# Side-chain swaps in a minibinder against a response regulator receiver protein

The target is a response regulator receiver protein from Caballeronia.

Target sequence: MLKVFLVEDSSPLRQRIIAMVESIEGVELGGVAEESQAALDGIKATHAEAVIVDLRLTGDSGLEVIAGIQRERLPVVTIVLTNYSDAAFRNACRSAGADFFFDKTTEYELARATIERLARARLTNANAI

Starting binder sequence: MSEEEREDAFVVIAMIVKALMLGLAPEQEPELGGVSFRELREQIYEELEKMSLEEIEEYARSVSKMSPEEKRKVLREFARRAREKRQ

A model of the two together, with the target as the first chain:
């Protein structure tokens, strides 16, 4: 199973993303956090293989999660899913080490498809991770 | 390469990048000769996306069997090529 961690502080959006993750064959939810330090701790504790990160967190920033993953060399694929998708945010995330970036409104199905591909690639390439 | 194969290749490459980075502790970043993490990632993506999906998948399996020292050697070569490109 591909273990996915979710960083999202909005309760309705969190539940929607959890439902999407749990609907995908070969994917399990490893955990959820609402702020950067809990996210980094949870990613390490669960050995999550991918993380979905919203940039806007109450009192915090999803960019810090991305930067922390890079700083600590955590072996986790980083998928940004956010409403803050103009070029400046995309470039900041890319610079911080994000692997994928999707607009939450217009690219939600692309984000789902990417997670499906990761799960399939994990099964096909069992020794890759 | 078909569009579906290209998308599959990108996710496998992302997995390869993460697996290779397991070979680096933070104190070993100077061994990359001044190449940033972003530049190193870009170099790896650029080179691997020229390969077929089958070749990328085979490379992923090879990386999964590498020791940390073997991974560091591979990363140093990617870093060297990234530096050459900046000139």
């Amino acid at each position: 199973m591909l273990k996915v961690f979710l960083v999202e502080d909005s309760s309705p959006l969190r539940q929607r993303i959890i439902a999407m993750v749990e609907s995908i064959e070969g994917v399990e939810l490893g955990g959820v956090a609402e702020e950067s330090q809990a996210a980094l701790d949870g990613i390490k504790a669960t050995h999550a293989e991918a993380v979905i990160v919203d940039l806007r967190l109450t009192g915090d920033s999803g960019l810090e999660v991305i930067a922390g993953i890079q700083r600590e060399r955590l072996p986790v694929v980083t998928i940004v899913l956010t409403n803050y998708s103009d070029a400046a945010f995309r470039n900041a995330c890319r610079s911080a080490g994000a692997d994928f970036f999707f607009d939450k409104t217009t690219e939600y199905e692309l984000a789902r498809a990417t997670i499906e591909r990761l799960a399939r690639a994990r099964l096909t390439n069992a020794n890759a991770i | 390469m078909s569009e579906e194969e290209r998308e599959d290749a990108f996710v496998v490459i992302a997995m390869i990048v993460k697996a290779l980075m397991l070979g680096l502790a933070p104190e070993q970043e100077p061994e990359l000769g001044g190449v940033s993490f972003r530049e190193l990632r870009e170099q790896i993506y650029e080179e691997l996306e020229k390969m077929s999906l089958e070749e990328i998948e085979e490379y992923a399996r090879s990386v999964s069997k590498m020791s940390p020292e073997e991974k560091r050697k591979v990363l140093r070569e990617f870093a060297r090529r990234a530096r050459e490109k900046r000139q």

Every structure and binding effect described here is computed, and none has been measured.

## The binder's first helix

What happens when binder lysine 18 is changed to asparagine? Lys18 lies against target Pro75, Val76 and Val77, hydrogen-bonds to the Val76 backbone and forms a salt bridge with target Asp99.

Predicted binding is weaker, so the starting design remains the template, the best design so far on which each trial builds. The variant cannot be placed reliably on the target. Short, neutral asparagine probably cannot replace lysine's reach and charge.

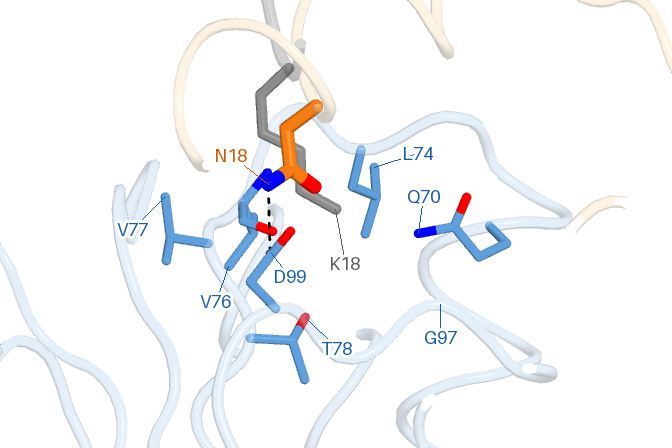
Binder lysine 18 to asparagine, with the old side chain gray, the new one orange and target residues, including Val76, Val77 and Asp99, blue. Only one of the repeated predictions is pictured each time, with dashes for its possible hydrogen bonds; the text goes by what most predictions agree on, which may be fewer bonds.

How does swapping binder valine 11 to phenylalanine fare? Val11 nestles against target Phe100, Arg117 and Leu118.

Predicted affinity falls, and the swap is dropped. No dependable binding position emerges, but a likely reason is that a space suited to valine cannot hold an aromatic ring.

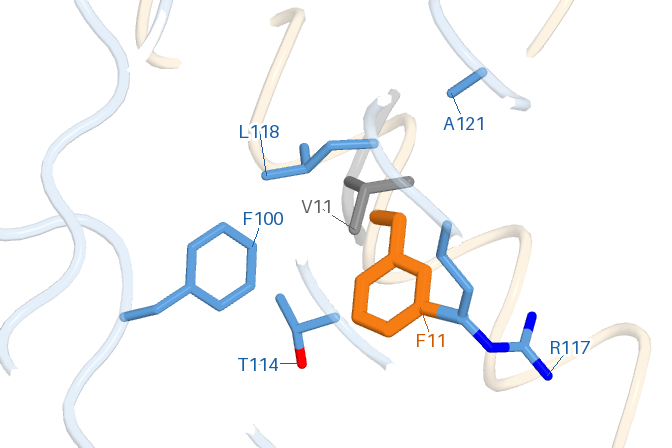
Binder valine 11 to phenylalanine, beside target Phe100, Arg117 and Leu118.

## The first helix and its flanks

What does changing binder glutamate 57 to arginine do? Glu57, in the fourth helix, rests against target Asn125.

The swap is computed to be favorable and enters the template. Arg57 touches the same asparagine, while binder Tyr45 gains a hydrogen bond to target Asp99. The local contacts do not explain the improvement.

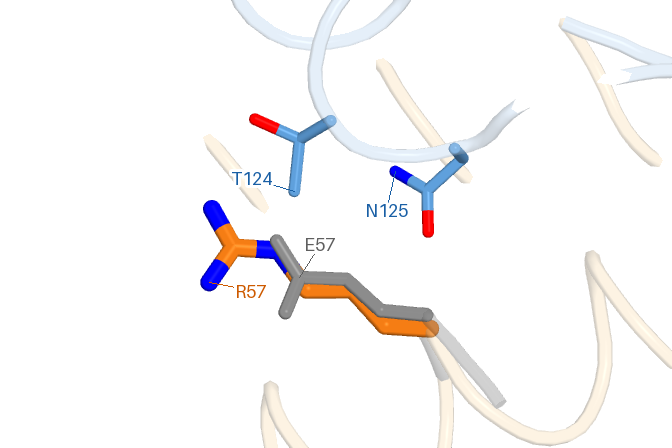
Binder glutamate 57 to arginine, near target Thr124 and Asn125.

What if one trial changes binder valine 11 to tryptophan and arginine 41 to threonine? Val11 sits against target Phe100, Arg117 and Leu118. Arg41, in the third helix, touches target Gly97 and forms a salt bridge with Asp99.

The pair is predicted to bind much more weakly and is set aside, with no trustworthy model of the complex. Tryptophan may crowd the site and threonine cannot supply the salt bridge, but their effects cannot be separated.

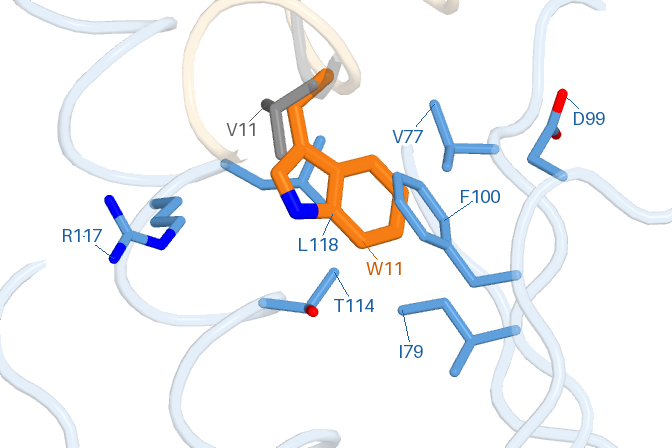
Binder valine 11 to tryptophan, overlaid on the template's pose near target Phe100, Arg117 and Leu118.

How does the binder respond to swapping phenylalanine 37 to leucine? This third-helix residue leans on target Gln70.

Predicted affinity rises sharply, and Leu37 joins the template. It still touches Gln70, but contacts shift elsewhere. Binder Lys18 hydrogen-bonds to the target's Gly97 backbone, binder Pro26 meets target Glu72, and the backbones of binder Glu27 and target Arg71 form a hydrogen bond. Binder Arg41 and Tyr45 lose their links to target Asp99. Removing the ring may let the two proteins settle into a better fit.

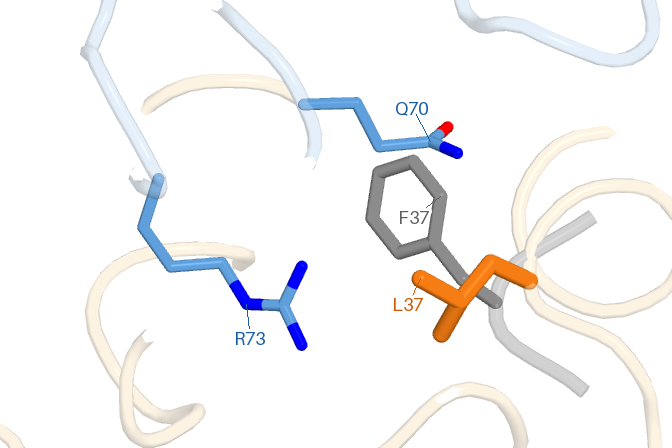
Binder phenylalanine 37 to leucine, with target Gln70 and Arg73.

What comes of changing binder aspartate 8 to glutamate and valine 11 to arginine? Asp8 forms salt bridges with target Arg117 and Arg120, one helical turn from where Val11 meets target Phe100, Arg117 and Leu118.

Predicted binding is far weaker, and neither swap is kept. The bound arrangement is too uncertain to read. Glutamate preserves the charge, whereas arginine brings bulk and positive charge to a largely hydrophobic patch beside target Arg117. That makes Arg11 a plausible cause, though it is not tested alone.

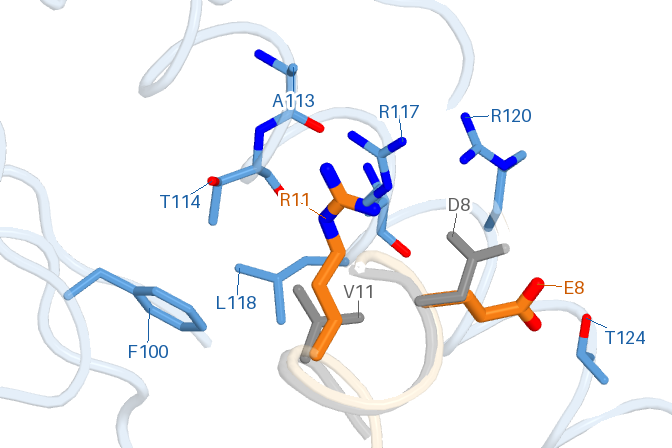
Binder aspartate 8 to glutamate and valine 11 to arginine, overlaid on the template's pose near target Phe100, Arg117 and Arg120.

What is the effect of swapping binder arginine 38 to glutamate? Arg38, in the third helix, hydrogen-bonds to target Asn91 and Ser95 and lies against Ser95 and the similarly charged Arg94.

Predicted affinity is about the same, so the template keeps arginine. Glu38 contacts only target Ser95, retaining that hydrogen bond, and binder Glu29 gains a salt bridge with target Arg73. Relief from charge repulsion may offset the lost contacts.

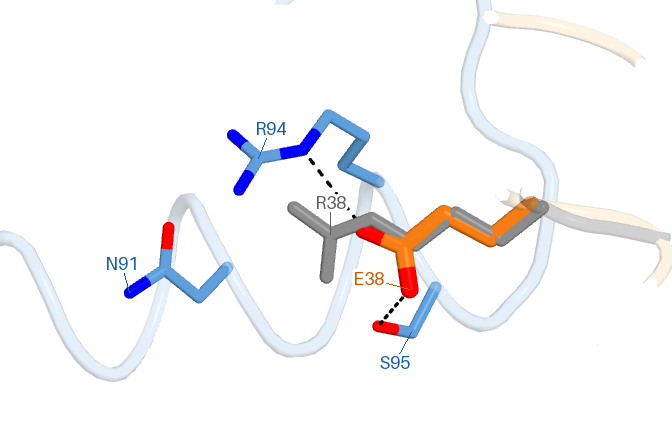
Binder arginine 38 to glutamate, with target Asn91, Arg94 and Ser95.

What follows from changing binder serine 64 to tryptophan? Ser64, in the fourth helix, touches Ile129 at the end of the target chain.

This is computed to be strongly unfavorable, and serine stays. Trp64 still touches Ile129, so the local contact offers no explanation. Farther off, binder Glu29 and Tyr45 gain polar contacts, but binder Lys18 loses its bond to target Gly97, and binder Leu24 and Ala25 lose contacts with target Arg73. The large ring may shift the whole binder.

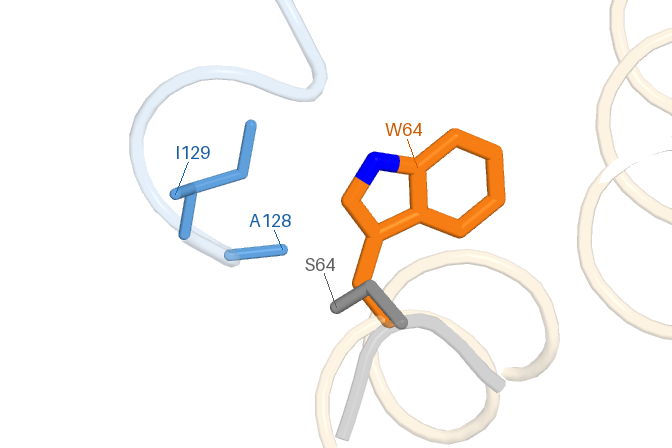
Binder serine 64 to tryptophan, beside target Ala128 and Ile129.

How does binder alanine 14 to phenylalanine work alongside arginine 38 to glutamate? Ala14, in the first helix, fits against target Val77, Asp99 and Phe100, while Arg38 meets target Asn91, Arg94 and Ser95.

Predicted affinity falls steeply, and the template stands. The variant has no well-defined placement. Because Glu38 alone makes little difference to this same template, Phe14 is the likely cause, probably by forcing a ring into room meant for a methyl group.

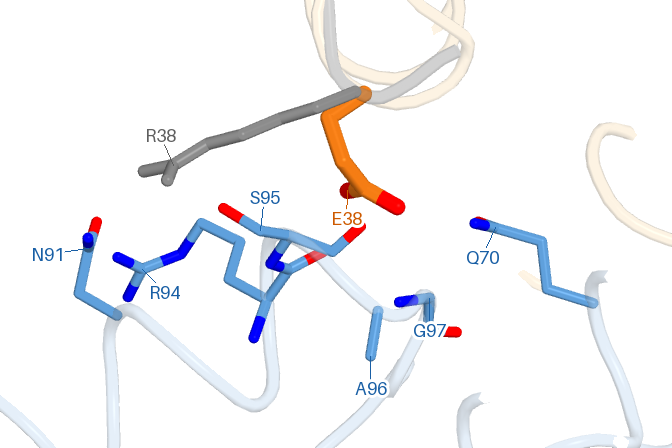
Binder arginine 38 to glutamate, overlaid on the template's pose near target Asn91, Arg94 and Ser95.

## The margins of the first helix

What happens on swapping binder phenylalanine 10 to methionine and leucine 22 to serine? Phe10 only grazes target Phe100, and Leu22 rests on target Pro75.

This design is predicted to bind more tightly and becomes the template. Met10 also just brushes Phe100, and Ser22 makes faint contact with target Arg73 and Pro75. Binder Glu29 gains a salt bridge with Arg73, and binder Leu24 trades packing against it for a backbone hydrogen bond. Binder Lys18 loses contacts with target Val77 and Gly97. A better fit around Arg73 may be responsible, but neither swap can be credited alone.

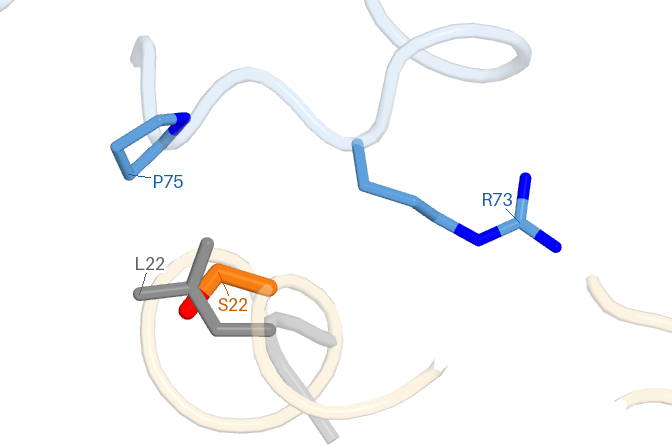
Binder leucine 22 to serine, with target Arg73 and Pro75.

What does changing binder glutamate 4 to tyrosine bring? Glu4, near the start of the first helix, forms a salt bridge with target Arg117.

Predicted binding is essentially unchanged, and the swap is not adopted. Tyr4 finds no lasting contact with the target. The bridge may be dispensable because binder Asp8 also pairs with Arg117.

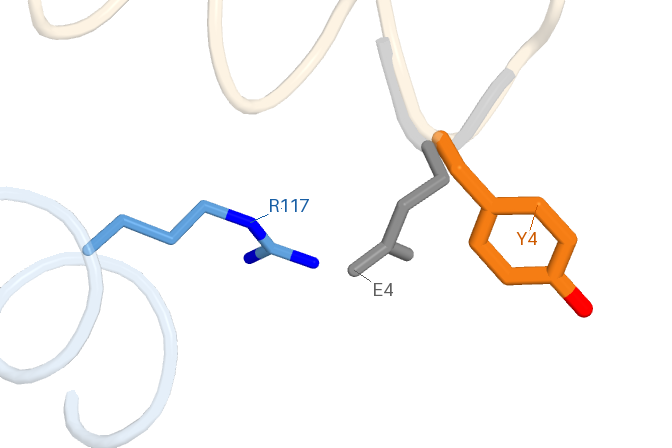
Binder glutamate 4 to tyrosine, near target Arg117.

## Around target Gln70 and Arg73

How does swapping binder leucine 37 to valine turn out? Leu37 lies against target Gln70.

Predicted affinity holds level, and leucine remains. Val37 keeps the Gln70 contact, while binder Tyr45 gains a hydrogen bond to target Asp99 and binder Arg38 loses those to target Asn91 and Ser95. Either aliphatic side chain seems adequate here.

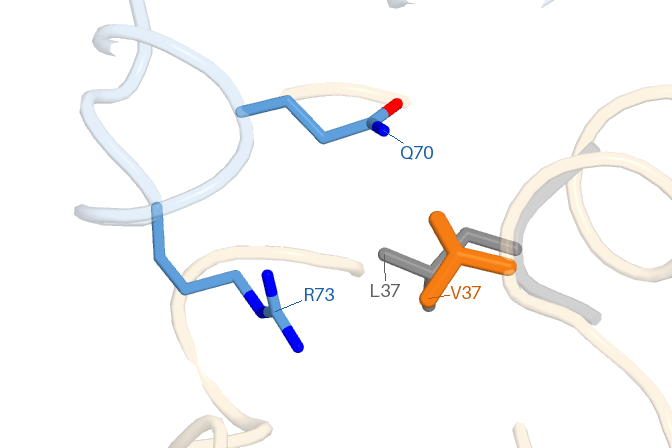
Binder leucine 37 to valine, with target Gln70 and Arg73.

What about changing binder arginine 41 to histidine? In this template, Arg41 hydrogen-bonds to target Gln70 and to the backbone of target Arg94 and Ser95.

The variant is predicted to bind more weakly and is discarded. His41 loses those bonds and merely skims target Gly97 and Asp99, and the salt bridge between binder Glu29 and target Arg73 disappears. Histidine probably lacks the length and the several hydrogen-bond donors needed to span this site.

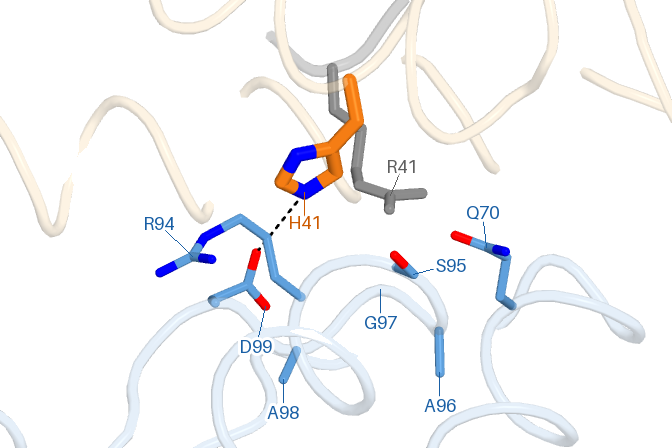
Binder arginine 41 to histidine, among target Gln70, Arg94, Ser95, Gly97 and Asp99.

What results from swapping binder glutamate 29 to tryptophan? Glu29, in the second helix, forms a salt bridge with target Arg73.

Predicted binding is much weaker, so glutamate stays. Trp29 hardly reaches Arg73, binder Pro26 loses its contact with that arginine, and binder Arg38 loses its hydrogen bonds, although some contacts form elsewhere. Both lost charge and added bulk may matter, since earlier templates do not always make this bridge.

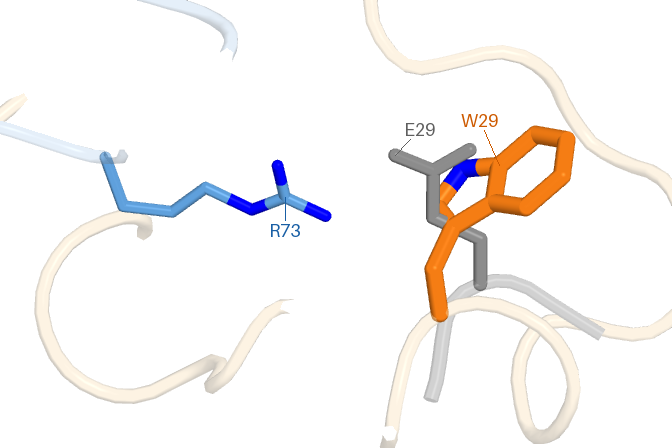
Binder glutamate 29 to tryptophan, beside target Arg73.

What if a trial changes binder serine 22 to aspartate and alanine 25 to glutamine? Ser22 lightly touches target Arg73 and Pro75, and Ala25, in the following loop, grazes Arg73.

The combination is computed to be highly unfavorable and is left behind. Asp22 only brushes Pro75, while the Gln25 backbone hydrogen-bonds to Arg73. Despite some gains elsewhere, binder Lys18 loses hydrogen bonds to target Val76 and Thr78, and binder Leu37 leaves target Gln70. These disruptions may explain the result, which cannot be assigned to either swap.

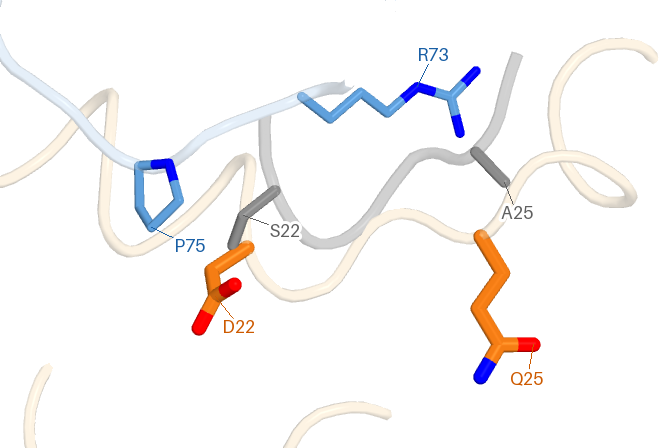
Binder serine 22 to aspartate and alanine 25 to glutamine, with target Arg73 and Pro75.

How do binder methionine 10 to lysine and leucine 37 to glutamate fare together? Met10 skims target Phe100, and Leu37 rests on target Gln70.

Predicted affinity hardly moves, and the template is retained. Lys10 remains at the fringe of Phe100. Glu37 keeps the Gln70 contact, adding a hydrogen bond to it and a salt bridge with target Arg73. The cost of stripping water from a charged group may cancel these gains, or the swaps may offset each other.

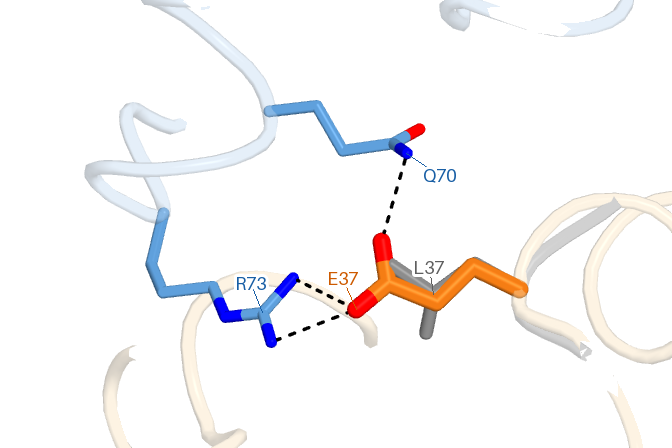
Binder leucine 37 to glutamate, with target Gln70 and Arg73.

## The whole interface

The best design of the series carries phenylalanine 10 to methionine, leucine 22 to serine, phenylalanine 37 to leucine and glutamate 57 to arginine. Its interface is modelled with confidence, and it is predicted to bind far more tightly than the starting design.

Its sequence: MSEEEREDAMVVIAMIVKALMSGLAPEQEPELGGVSLRELREQIYEELEKMSLEEIREYARSVSKMSPEEKRKVLREFARRAREKRQ

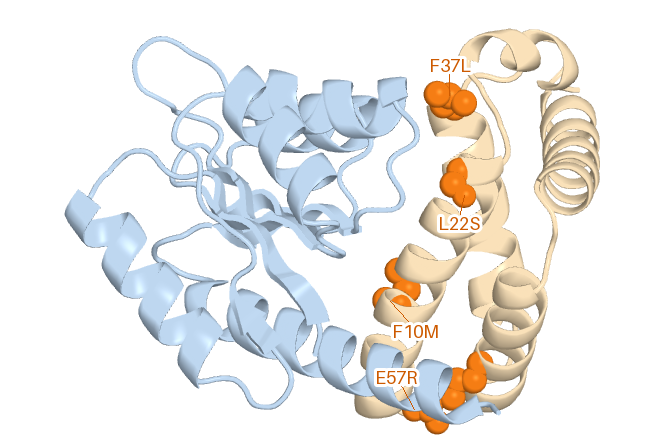
The whole final complex, with the target pale blue, the binder pale orange and side chains that differ from the start as orange spheres.

What does this target want from a binder? The predictions favor a first helix that fits closely against target Phe100 and its neighbors, with compact hydrophobic side chains such as Val11 and Ala14. They also favor long, positive side chains at binder positions 18 and 41, where lysine reaches target Asp99 and the Val76 backbone, and arginine reaches target Gln70 and the backbone of Arg94 and Ser95. Acidic binder residues complement the target's arginines, with Asp8 facing Arg117 and Arg120 and Glu29 facing Arg73, although binder Glu4 appears replaceable.

Toward the edges, the predictions prefer leucine or valine to phenylalanine at binder position 37, arginine to glutamate at 57, and Met10 and Ser22 as a pair, while position 38 accepts either charge. They argue against aromatic bulk at binder positions 11, 14, 29 and 64, against shortening Lys18 or Arg41, and against pairing Glu8 with Arg11 or Asp22 with Gln25.